The binder covers a patch of 4-hydroxybenzoyl-CoA thioesterase from Actinomycetes that is made mostly of loops, with a short helical stretch between them. Aromatic side chains lie here among charged residues and backbone groups available for hydrogen bonding. A 79-residue minibinder meets this surface with two helices and its N-terminal loop. All structures and outcomes here are computed, and none comes from an experiment.

Target sequence: MPPESADRPTSRDFPVHWPVSTRWTDNDMFGHLNNAVYYALFDTAINGWINTTVDVDPVSAPWLGVVAESGCQYFAELRFPDPLTVGLSVARLGNSSVTYRLALFERDAVQVAAIGHWVHVYVDRSTRRPVPIPEAIRSLLETARVE

Starting binder: HDLGKKNYTRKELEQMVKDYKEEYAAYQQLQQQFQQLVKAGKATPQIIEGYKRMSAAFQKYERMLMSNPQFVKTFKELQ

The two are predicted to dock like this:
């Protein structure tokens, strides 16, 4: 069940705002964004935010951030060509893992159309065993932390 | 692509033209499929409303592109 509108986070509850783009073919036959596209936009926003700040090639790094869990709740319809923004916060920061809270909304909107969560676990590239979150990434994640 | 920018690089404009041509072809296919459903008497109210939204979204996209002089010039050059 979606939360009541009065209990729902707003765009202002997310310290990171990341603009995202869609295409006409991202709409389904009913003229709304395909639900799978919401996940692609969240993924793009998280990785875009990290990659603009952390100066490490993720292809060659000795670690990987892998997705352990993700989910989305939908409250209102969005569509191409609406100008869209992902809101991002860090809800939990562990030794090897980070849980993001996410929102998707029209640019400048207070009300969000969807919320989501995303769990990254950092692992050794070769062994796939958990490793501590790299220091540069941890420092960035701390800036977006909300309790 | 960021459709709200005032200025684009040549590389961005070329990609925008390529994307538009691909999306236009997809839109033409949707129009064809819709007309077949209408002809067959299978265009339900949901299908009709969905088509109207898709058409409106494409028309808005097309207007945004065609209102940009850089896009129009590049589009004509790549014909």
């Amino acid at each position: 069940m979606p939360p009541e509108s009065a209990d729902r986070p707003t765009s202002r509850d997310f310290p990171v705002h990341w603009p995202v783009s869609t295409r006409w073919t991202d709409n389904d036959m009913f003229g709304h964004l395909n639900n799978a596209v919401y996940y692609a936009l969240f993924d793009t926003a998280i990785n875009g935010w990290i990659n603009t700040t952390v100066d490490v090639d993720p292809v060659s790094a000795p670690w990987l951030g892998v997705v352990a869990e993700s989910g989305c709740q939908y409250f209102a319809e969005l569509r191409f060509p609406d100008p869209l923004t992902v809101g991002l916060s860090v809800a939990r920061l562990g030794n090897s893992s980070v849980t993001y809270r996410l929102a998707l909304f029209e640019r400048d909107a207070v009300q969000v159309a969807a919320i989501g969560h995303w769990v990254h676990v950092y692992v050794d590239r070769s062994t796939r065993r958990p490793v501590p979150i790299p220091e540069a990434i941890r420092s960035l994640l701390e800036t977006a932390r909300v309790e | 692509h960021d459709l709200g920018k005032k200025n684009y690089t040549r590389k961005e404009l070329e990609q925008m033209v390529k994307d538009y041509k691909e999306e236009y072809a997809a839109y033409q296919q949707l129009q064809q499929q819709f007309q077949q459903l209408v002809k067959a008497g299978k265009a339900t109210p949901q299908i009709i409303e969905g088509y109207k939204r898709m058409s409106a979204a494409f028309q808005k996209y097309e207007r945004m592109l065609m209102s940009n002089p850089q896009f129009v010039k590049t589009f004509k050059e790549l014909q």

At the start, the binder gathers around target W24 and reaches across to target F80 and P81. Each round applies mutations to the parent sequence, the best binder so far, and is judged against it.

## Round 1

A26D, G50Q and M54K enter together. Binder A26 and M54 both rest on target W24, M54 also meets target N27 and G31, and G50 grazes target M29 to G31. Predicted affinity is far lower, with no reliable pose. New charges near the tryptophan or crowding at position 50 could be responsible.

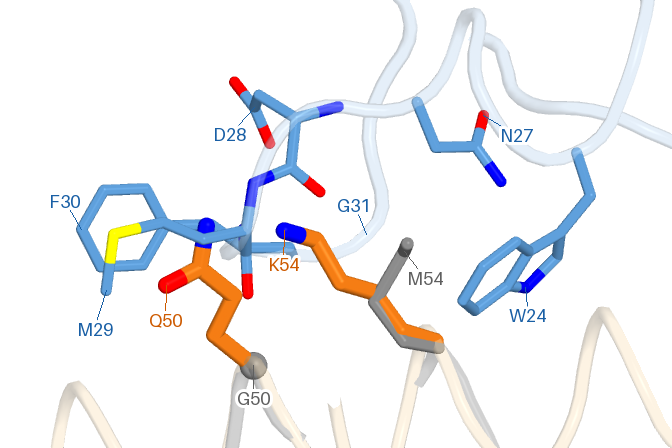
M54K and G50Q laid onto the parent's pose near target W24 and N27 to G31, with old side chains gray, new ones orange and target residues blue. Only one of the repeated predictions is pictured each time, with dashes for its possible hydrogen bonds; a bond that most other predictions lack is treated as absent in the text.

## Round 2

The mutations are E23Q and Q46E. Binder E23 lies against target R23, W24 and T25, forming a salt bridge to R23 and a hydrogen bond to the T25 backbone. Q46 skims target F30.

Predicted affinity is higher, and this becomes the parent sequence. Q23 gives up the salt bridge but hydrogen-bonds to the backbone of both target W24 and T25, while E46 settles against target F30. Either change may help, since an amide can both donate and accept hydrogen bonds and glutamate reaches as far as glutamine.

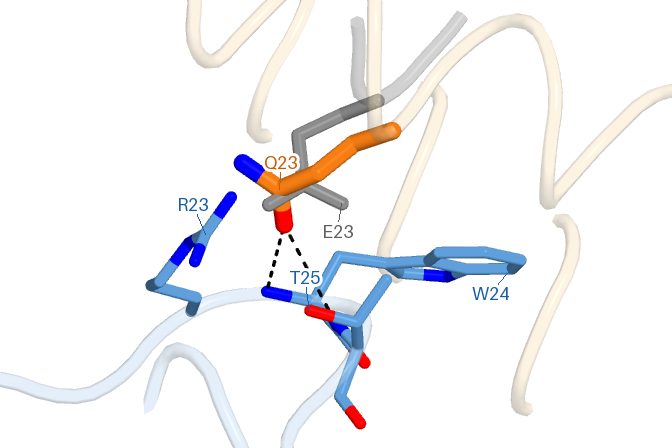
E23Q beside target R23, W24 and T25.

## Round 3

Y27F and Y61H alter two tyrosines, which sit on target W24 and F80 respectively. The pair gives a far lower predicted affinity. F27 still meets target W24, and H61 touches target F80 and P81, but binder E22 and Q23 lose their contacts with target R23. The missing hydroxyl or the smaller, more polar ring may shift how the helices sit.

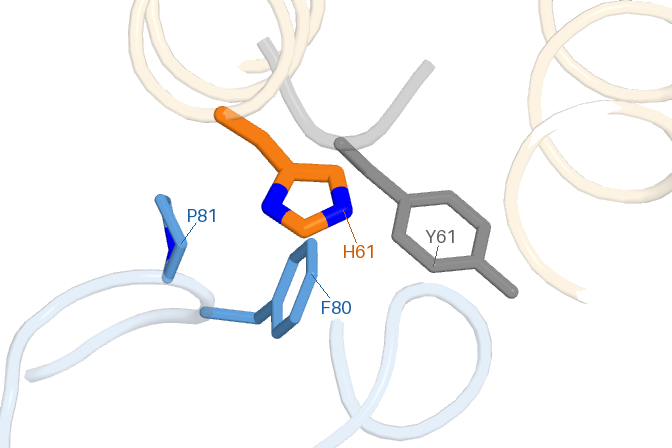
Y61H beside target F80 and P81.

## Round 4

I47G, G50I and A57M change three lightly engaged positions. Binder I47 and G50 brush target M29 and F30, and A57 is just within reach of target W24, N27, F80 and P81. Predicted affinity ends up far lower, and no dependable pose emerges. Glycine may loosen the helix, or isoleucine may not fit at position 50.

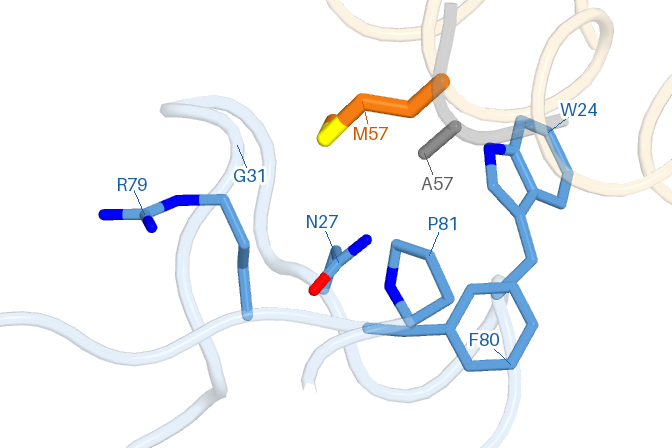
A57M among target W24, N27, G31 and R79 to P81.

## Round 5

L30F enlarges a binder residue resting on target W24, and A57R lengthens the alanine near target N27 and P81. The result is lower predicted affinity.

F30 of the binder adds target M29 to its contacts. R57 hydrogen-bonds to target N27 and the G31 backbone but comes close to target R79, and binder Q23 loses its bond to target T25. That loss and the repulsion between arginines may outweigh the gains.

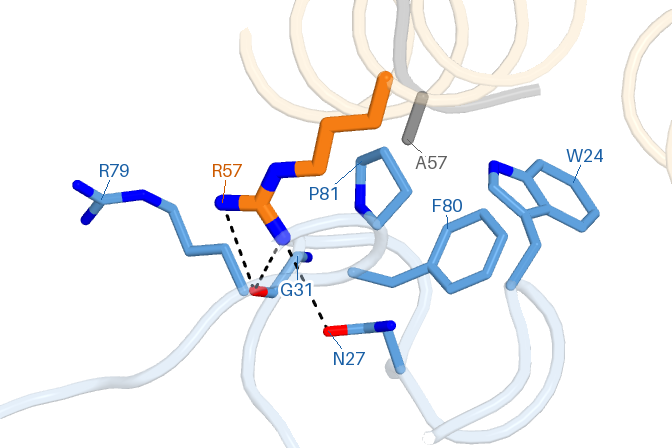
A57R near target N27, G31 and R79.

## Round 6

A57F alone replaces the same alanine, which has only glancing contacts around target N27 and P81. Predicted affinity comes out higher, so the mutation joins the parent sequence. The ring fits against target G31, R79 and P81, and binder I47 now leans on target M29. An uncharged ring probably fills this space without repelling the target's arginine.

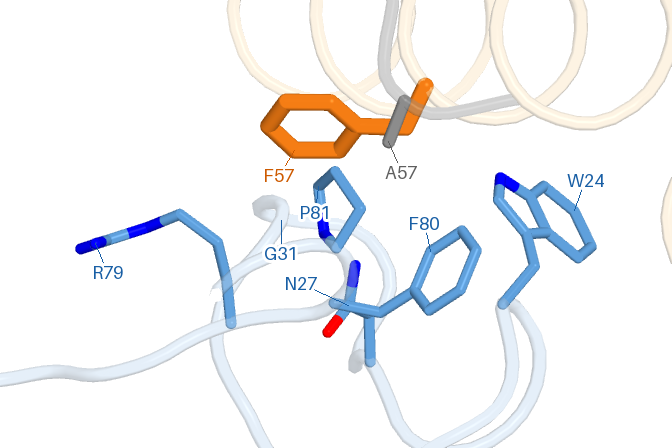
A57F near target G31, R79 and P81.

## Round 7

Next come E46P, Y51R and F57I. Binder E46 lies on target F30, Y51 skirts target M29, and F57 contacts target G31, R79 and P81. Together they leave predicted affinity far lower. P46 retains only a faint contact, R51 stays marginal, and I57 turns to target W24 and F80. Proline may distort the helix, though the lost rings could matter too.

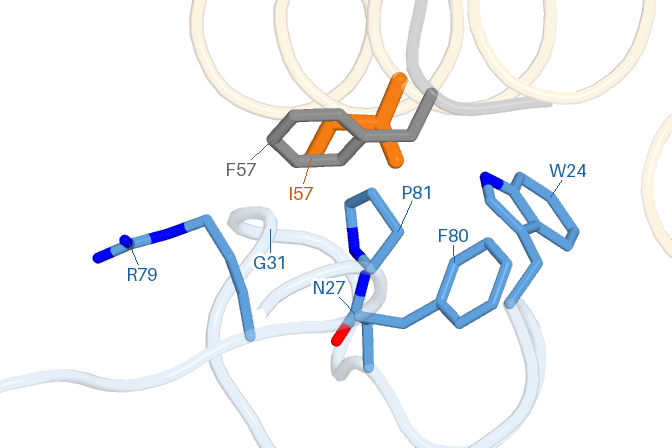
F57I among target W24, G31 and R79 to P81.

## Round 8

G50M and Y51F change neighbours that lightly touch target M29, with G50 also near target F30. Predicted affinity is far lower, and the binder has no trustworthy placement. This is the third larger residue at position 50 to accompany a lost pose. The target loop may leave little room there, although other mutations were present each time.

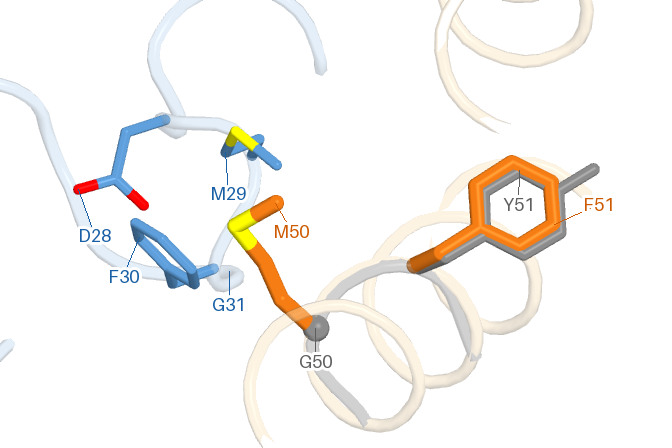
G50M and Y51F laid onto the parent's pose beside target D28 to G31.

## Round 9

A26D is tested by itself, at an alanine that now only grazes target W24 and T25. Far lower predicted affinity follows, without a credible pose. Such light contacts do not explain the size of the effect, but a carboxylate may be hard to accommodate in this particular parent.

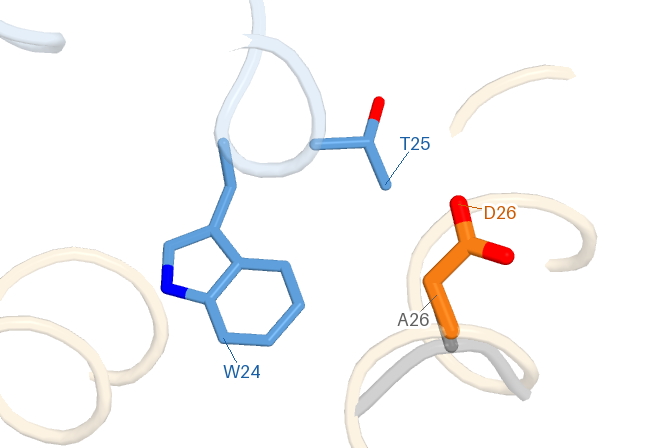
A26D laid onto the parent's pose beside target W24 and T25.

## Round 10

Q23D, A26D and F57A are combined. Binder Q23 hydrogen-bonds to the backbone of target W24 and T25, A26 sits close by, and F57 lies on target G31, R79 and P81. Predicted affinity is higher, and all three pass into the parent sequence.

D23 rests against target W24, while D26 and A57 make only light contacts. Binder D2 gains a backbone hydrogen bond to target S21, and R53 moves against target H32. Shorter side chains at 23 and 57 may let the binder reseat and accommodate D26, but no single mutation can be credited. The effect of A26D evidently depends on the surrounding sequence.

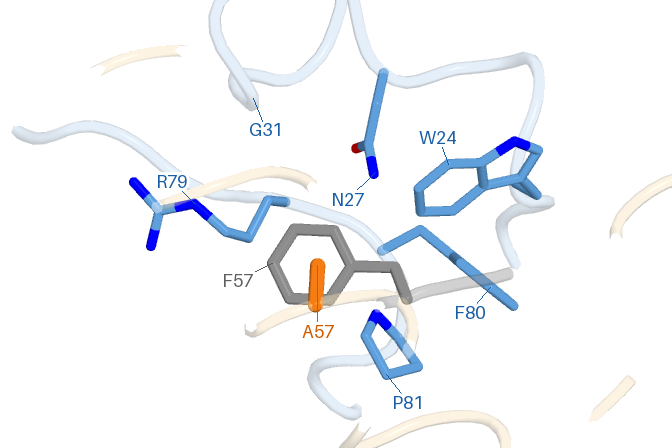
F57A near target G31, R79 and P81.

## Round 11

E46D shortens an acid that now just skims target F30. Predicted affinity is essentially unchanged, and the parent stays. D46 is similarly peripheral, so length probably matters little here.

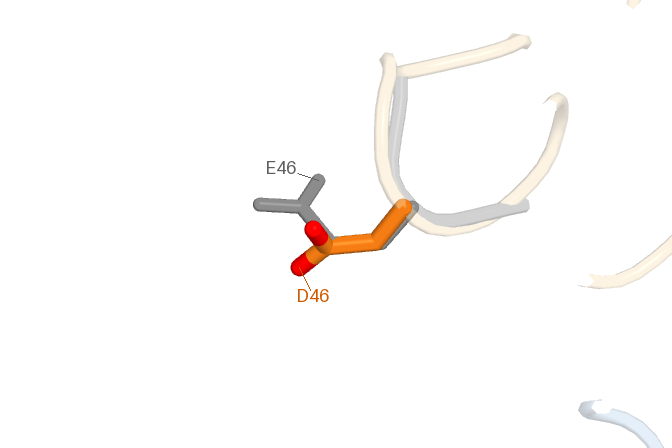
E46D, with no target residue near enough to draw.

## Round 12

This round brings M54N, K60R and Y61I. Binder M54 covers target W24, N27 and G31. K60 and Y61 share target P81, with K60 also salt-bridged to target D82 and Y61 against target F80. Predicted affinity is far lower, and no pose is convincing. Changing both parts of the interface at once may remove too much support.

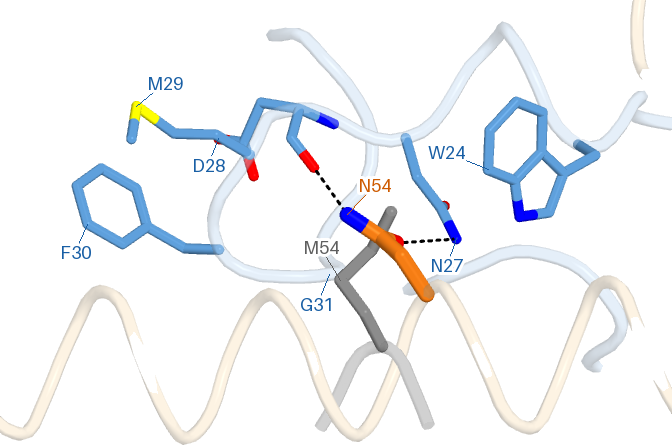
M54N beside target W24 and N27 to G31.

## Round 13

L3V trims the loop leucine lying on target F80. There is little change in predicted affinity, and the parent is retained. V3 leaves target F80 and only brushes target P81, suggesting that the leucine's contact is dispensable.

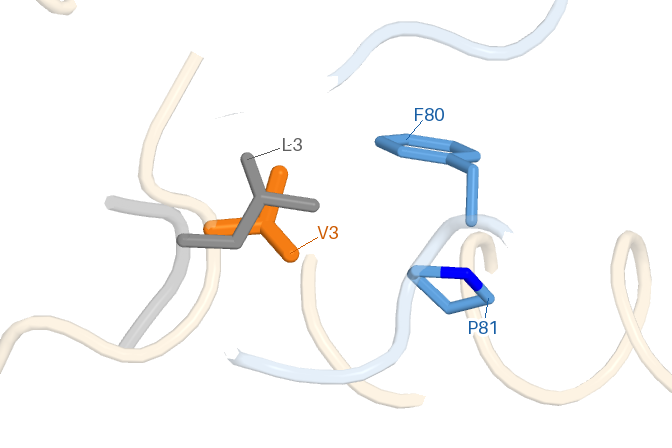
L3V near target F80 and P81.

## Round 14

L3V returns with F58I and K60R. Binder L3 touches target F80, F58 touches target W24, and K60 meets target P81 and D82. For this combination, predicted affinity is far lower.

V3 is marginal, R60 preserves the salt bridge, and I58 still reaches target W24. Since L3V was neutral alone, suspicion falls on the other two. Isoleucine may cover the tryptophan less well than a ring, or arginine may fit less well than lysine.

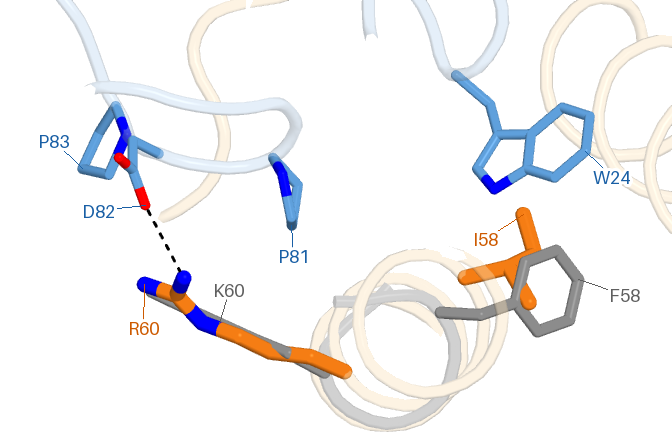
K60R and F58I near target W24 and P81 to P83.

## Round 15

E46V removes the charge from the binder residue at the edge of target F30. Predicted affinity stays about level, so the parent stands. V46 does settle on the target's ring, but nonpolar contact at this rim seems to add little.

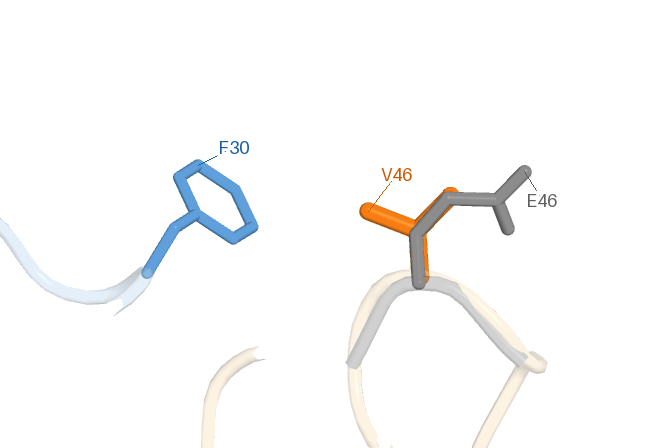
E46V beside target F30.

## Round 16

H1S and M54S are paired. Binder H1 grazes target S21 and T22, while M54 lies across target W24, N27 and G31. Predicted affinity is about the same, and neither is kept. S1 stays peripheral, and S54 hydrogen-bonds to the backbone of target M29 and G31. Those bonds may make up for the methionine's lost packing.

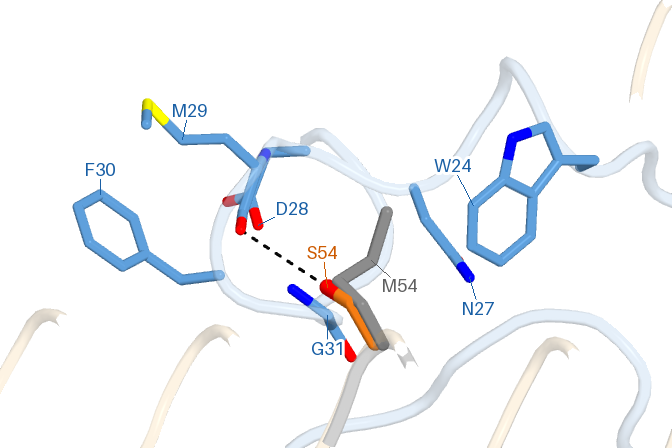
M54S near target W24, M29 and G31.

## Round 17

The mutations are D2P and A57M. The backbone of binder D2 hydrogen-bonds to target S21, and A57 lightly touches target W24, N27 and R79 to P81. Predicted affinity is lower.

P2 loses the bond, while M57 presses on target R79 and P81. That bond also vanished in round 16 with little effect, so a stiffened loop or a poor methionine fit in this parent seems a likelier cause.

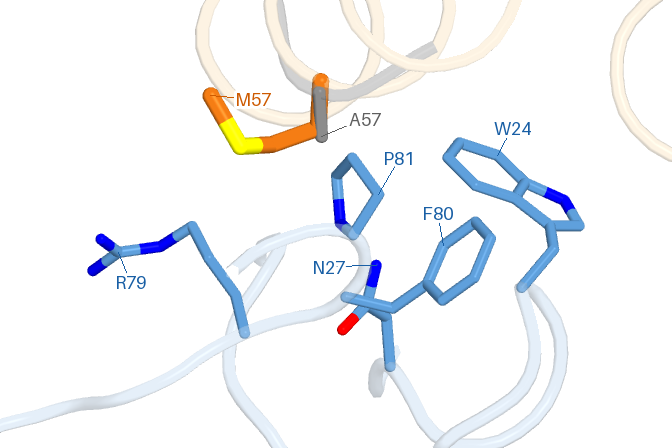
A57M near target W24, N27 and R79 to P81.

## Round 18

Y61A alone removes the ring resting on target F80 and P81. This makes predicted affinity far lower. A61 still touches both, but binder M64 loses its contact with target P81. The tyrosine's broad face probably supplies coverage that a methyl group cannot, which also fits the histidine and isoleucine variants.

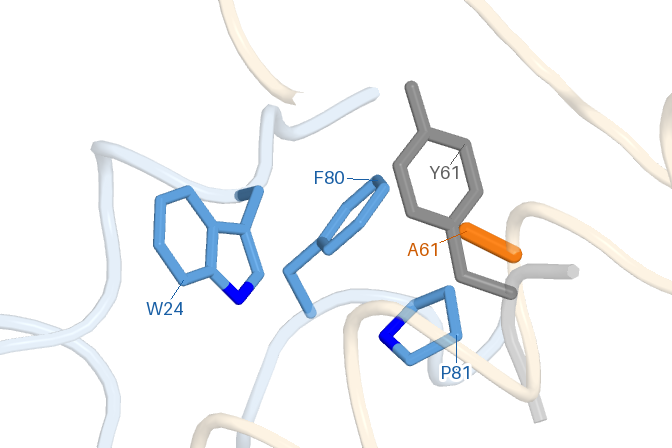
Y61A near target W24, F80 and P81.

## Round 19

L3I accompanies R53K. Binder L3 sits on target F80, and R53 hydrogen-bonds to target H32 and the F30 backbone, close to the like charge of target R79. Predicted affinity holds roughly steady, leaving the parent in place. I3 keeps its contact, and K53 trades the hydrogen bonds for a salt bridge to target E77, apparently an even exchange.

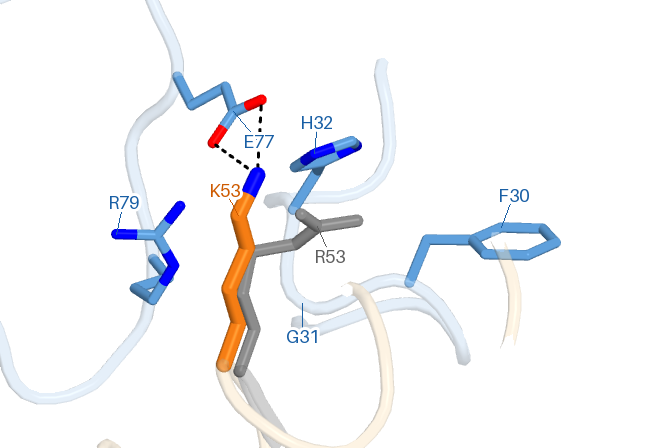
R53K near target F30, H32, E77 and R79.

## What the predictions favor

The best design comes from round 10 and differs from the start by E23D, A26D and Q46E. Its predicted affinity is far higher than the starting binder's, and its modelled interface is confident.

Final binder: HDLGKKNYTRKELEQMVKDYKEDYADYQQLQQQFQQLVKAGKATPEIIEGYKRMSAAFQKYERMLMSNPQFVKTFKELQ

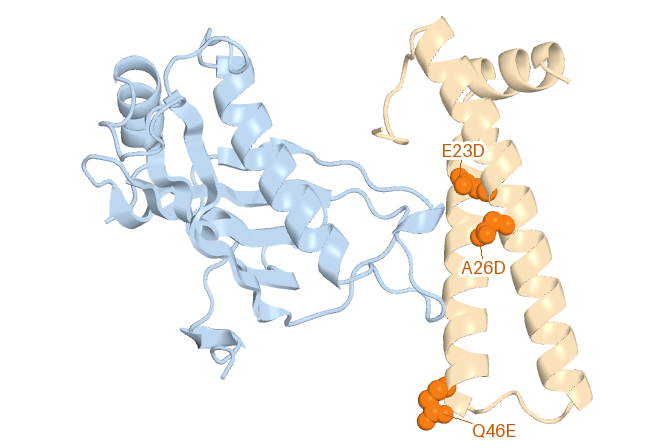
The final complex, with the target pale blue, the binder pale orange and side chains that differ from the start as orange spheres.

The predictions favor covering two nonpolar sites. Target W24 is surrounded by binder D23, Y27, M54 and F58, while target F80 and P81 are covered by Y61, with help from L3, K60 and M64. Tyrosine at 61 has the clearest support. Keeping the aromatics at 27 and 58, and the lysine at 60 that pairs with target D82, also looks prudent, though these were changed only in combinations.

Along the target's M29 to H32 loop, binder position 53 accepts either basic residue, and 54 accepts methionine or a hydrogen-bonding serine. Positions 3 and 46 are forgiving of modest changes. Position 57 depends on context: phenylalanine helps in one parent, yet the best design pairs alanine there with aspartates at 23 and 26.

The predictions argue against shrinking Y61 or adding D26 without its accompanying changes. Less directly, they also discourage bulk at position 50, arginine at 57 beside target R79, and proline or new glycine in the second helix.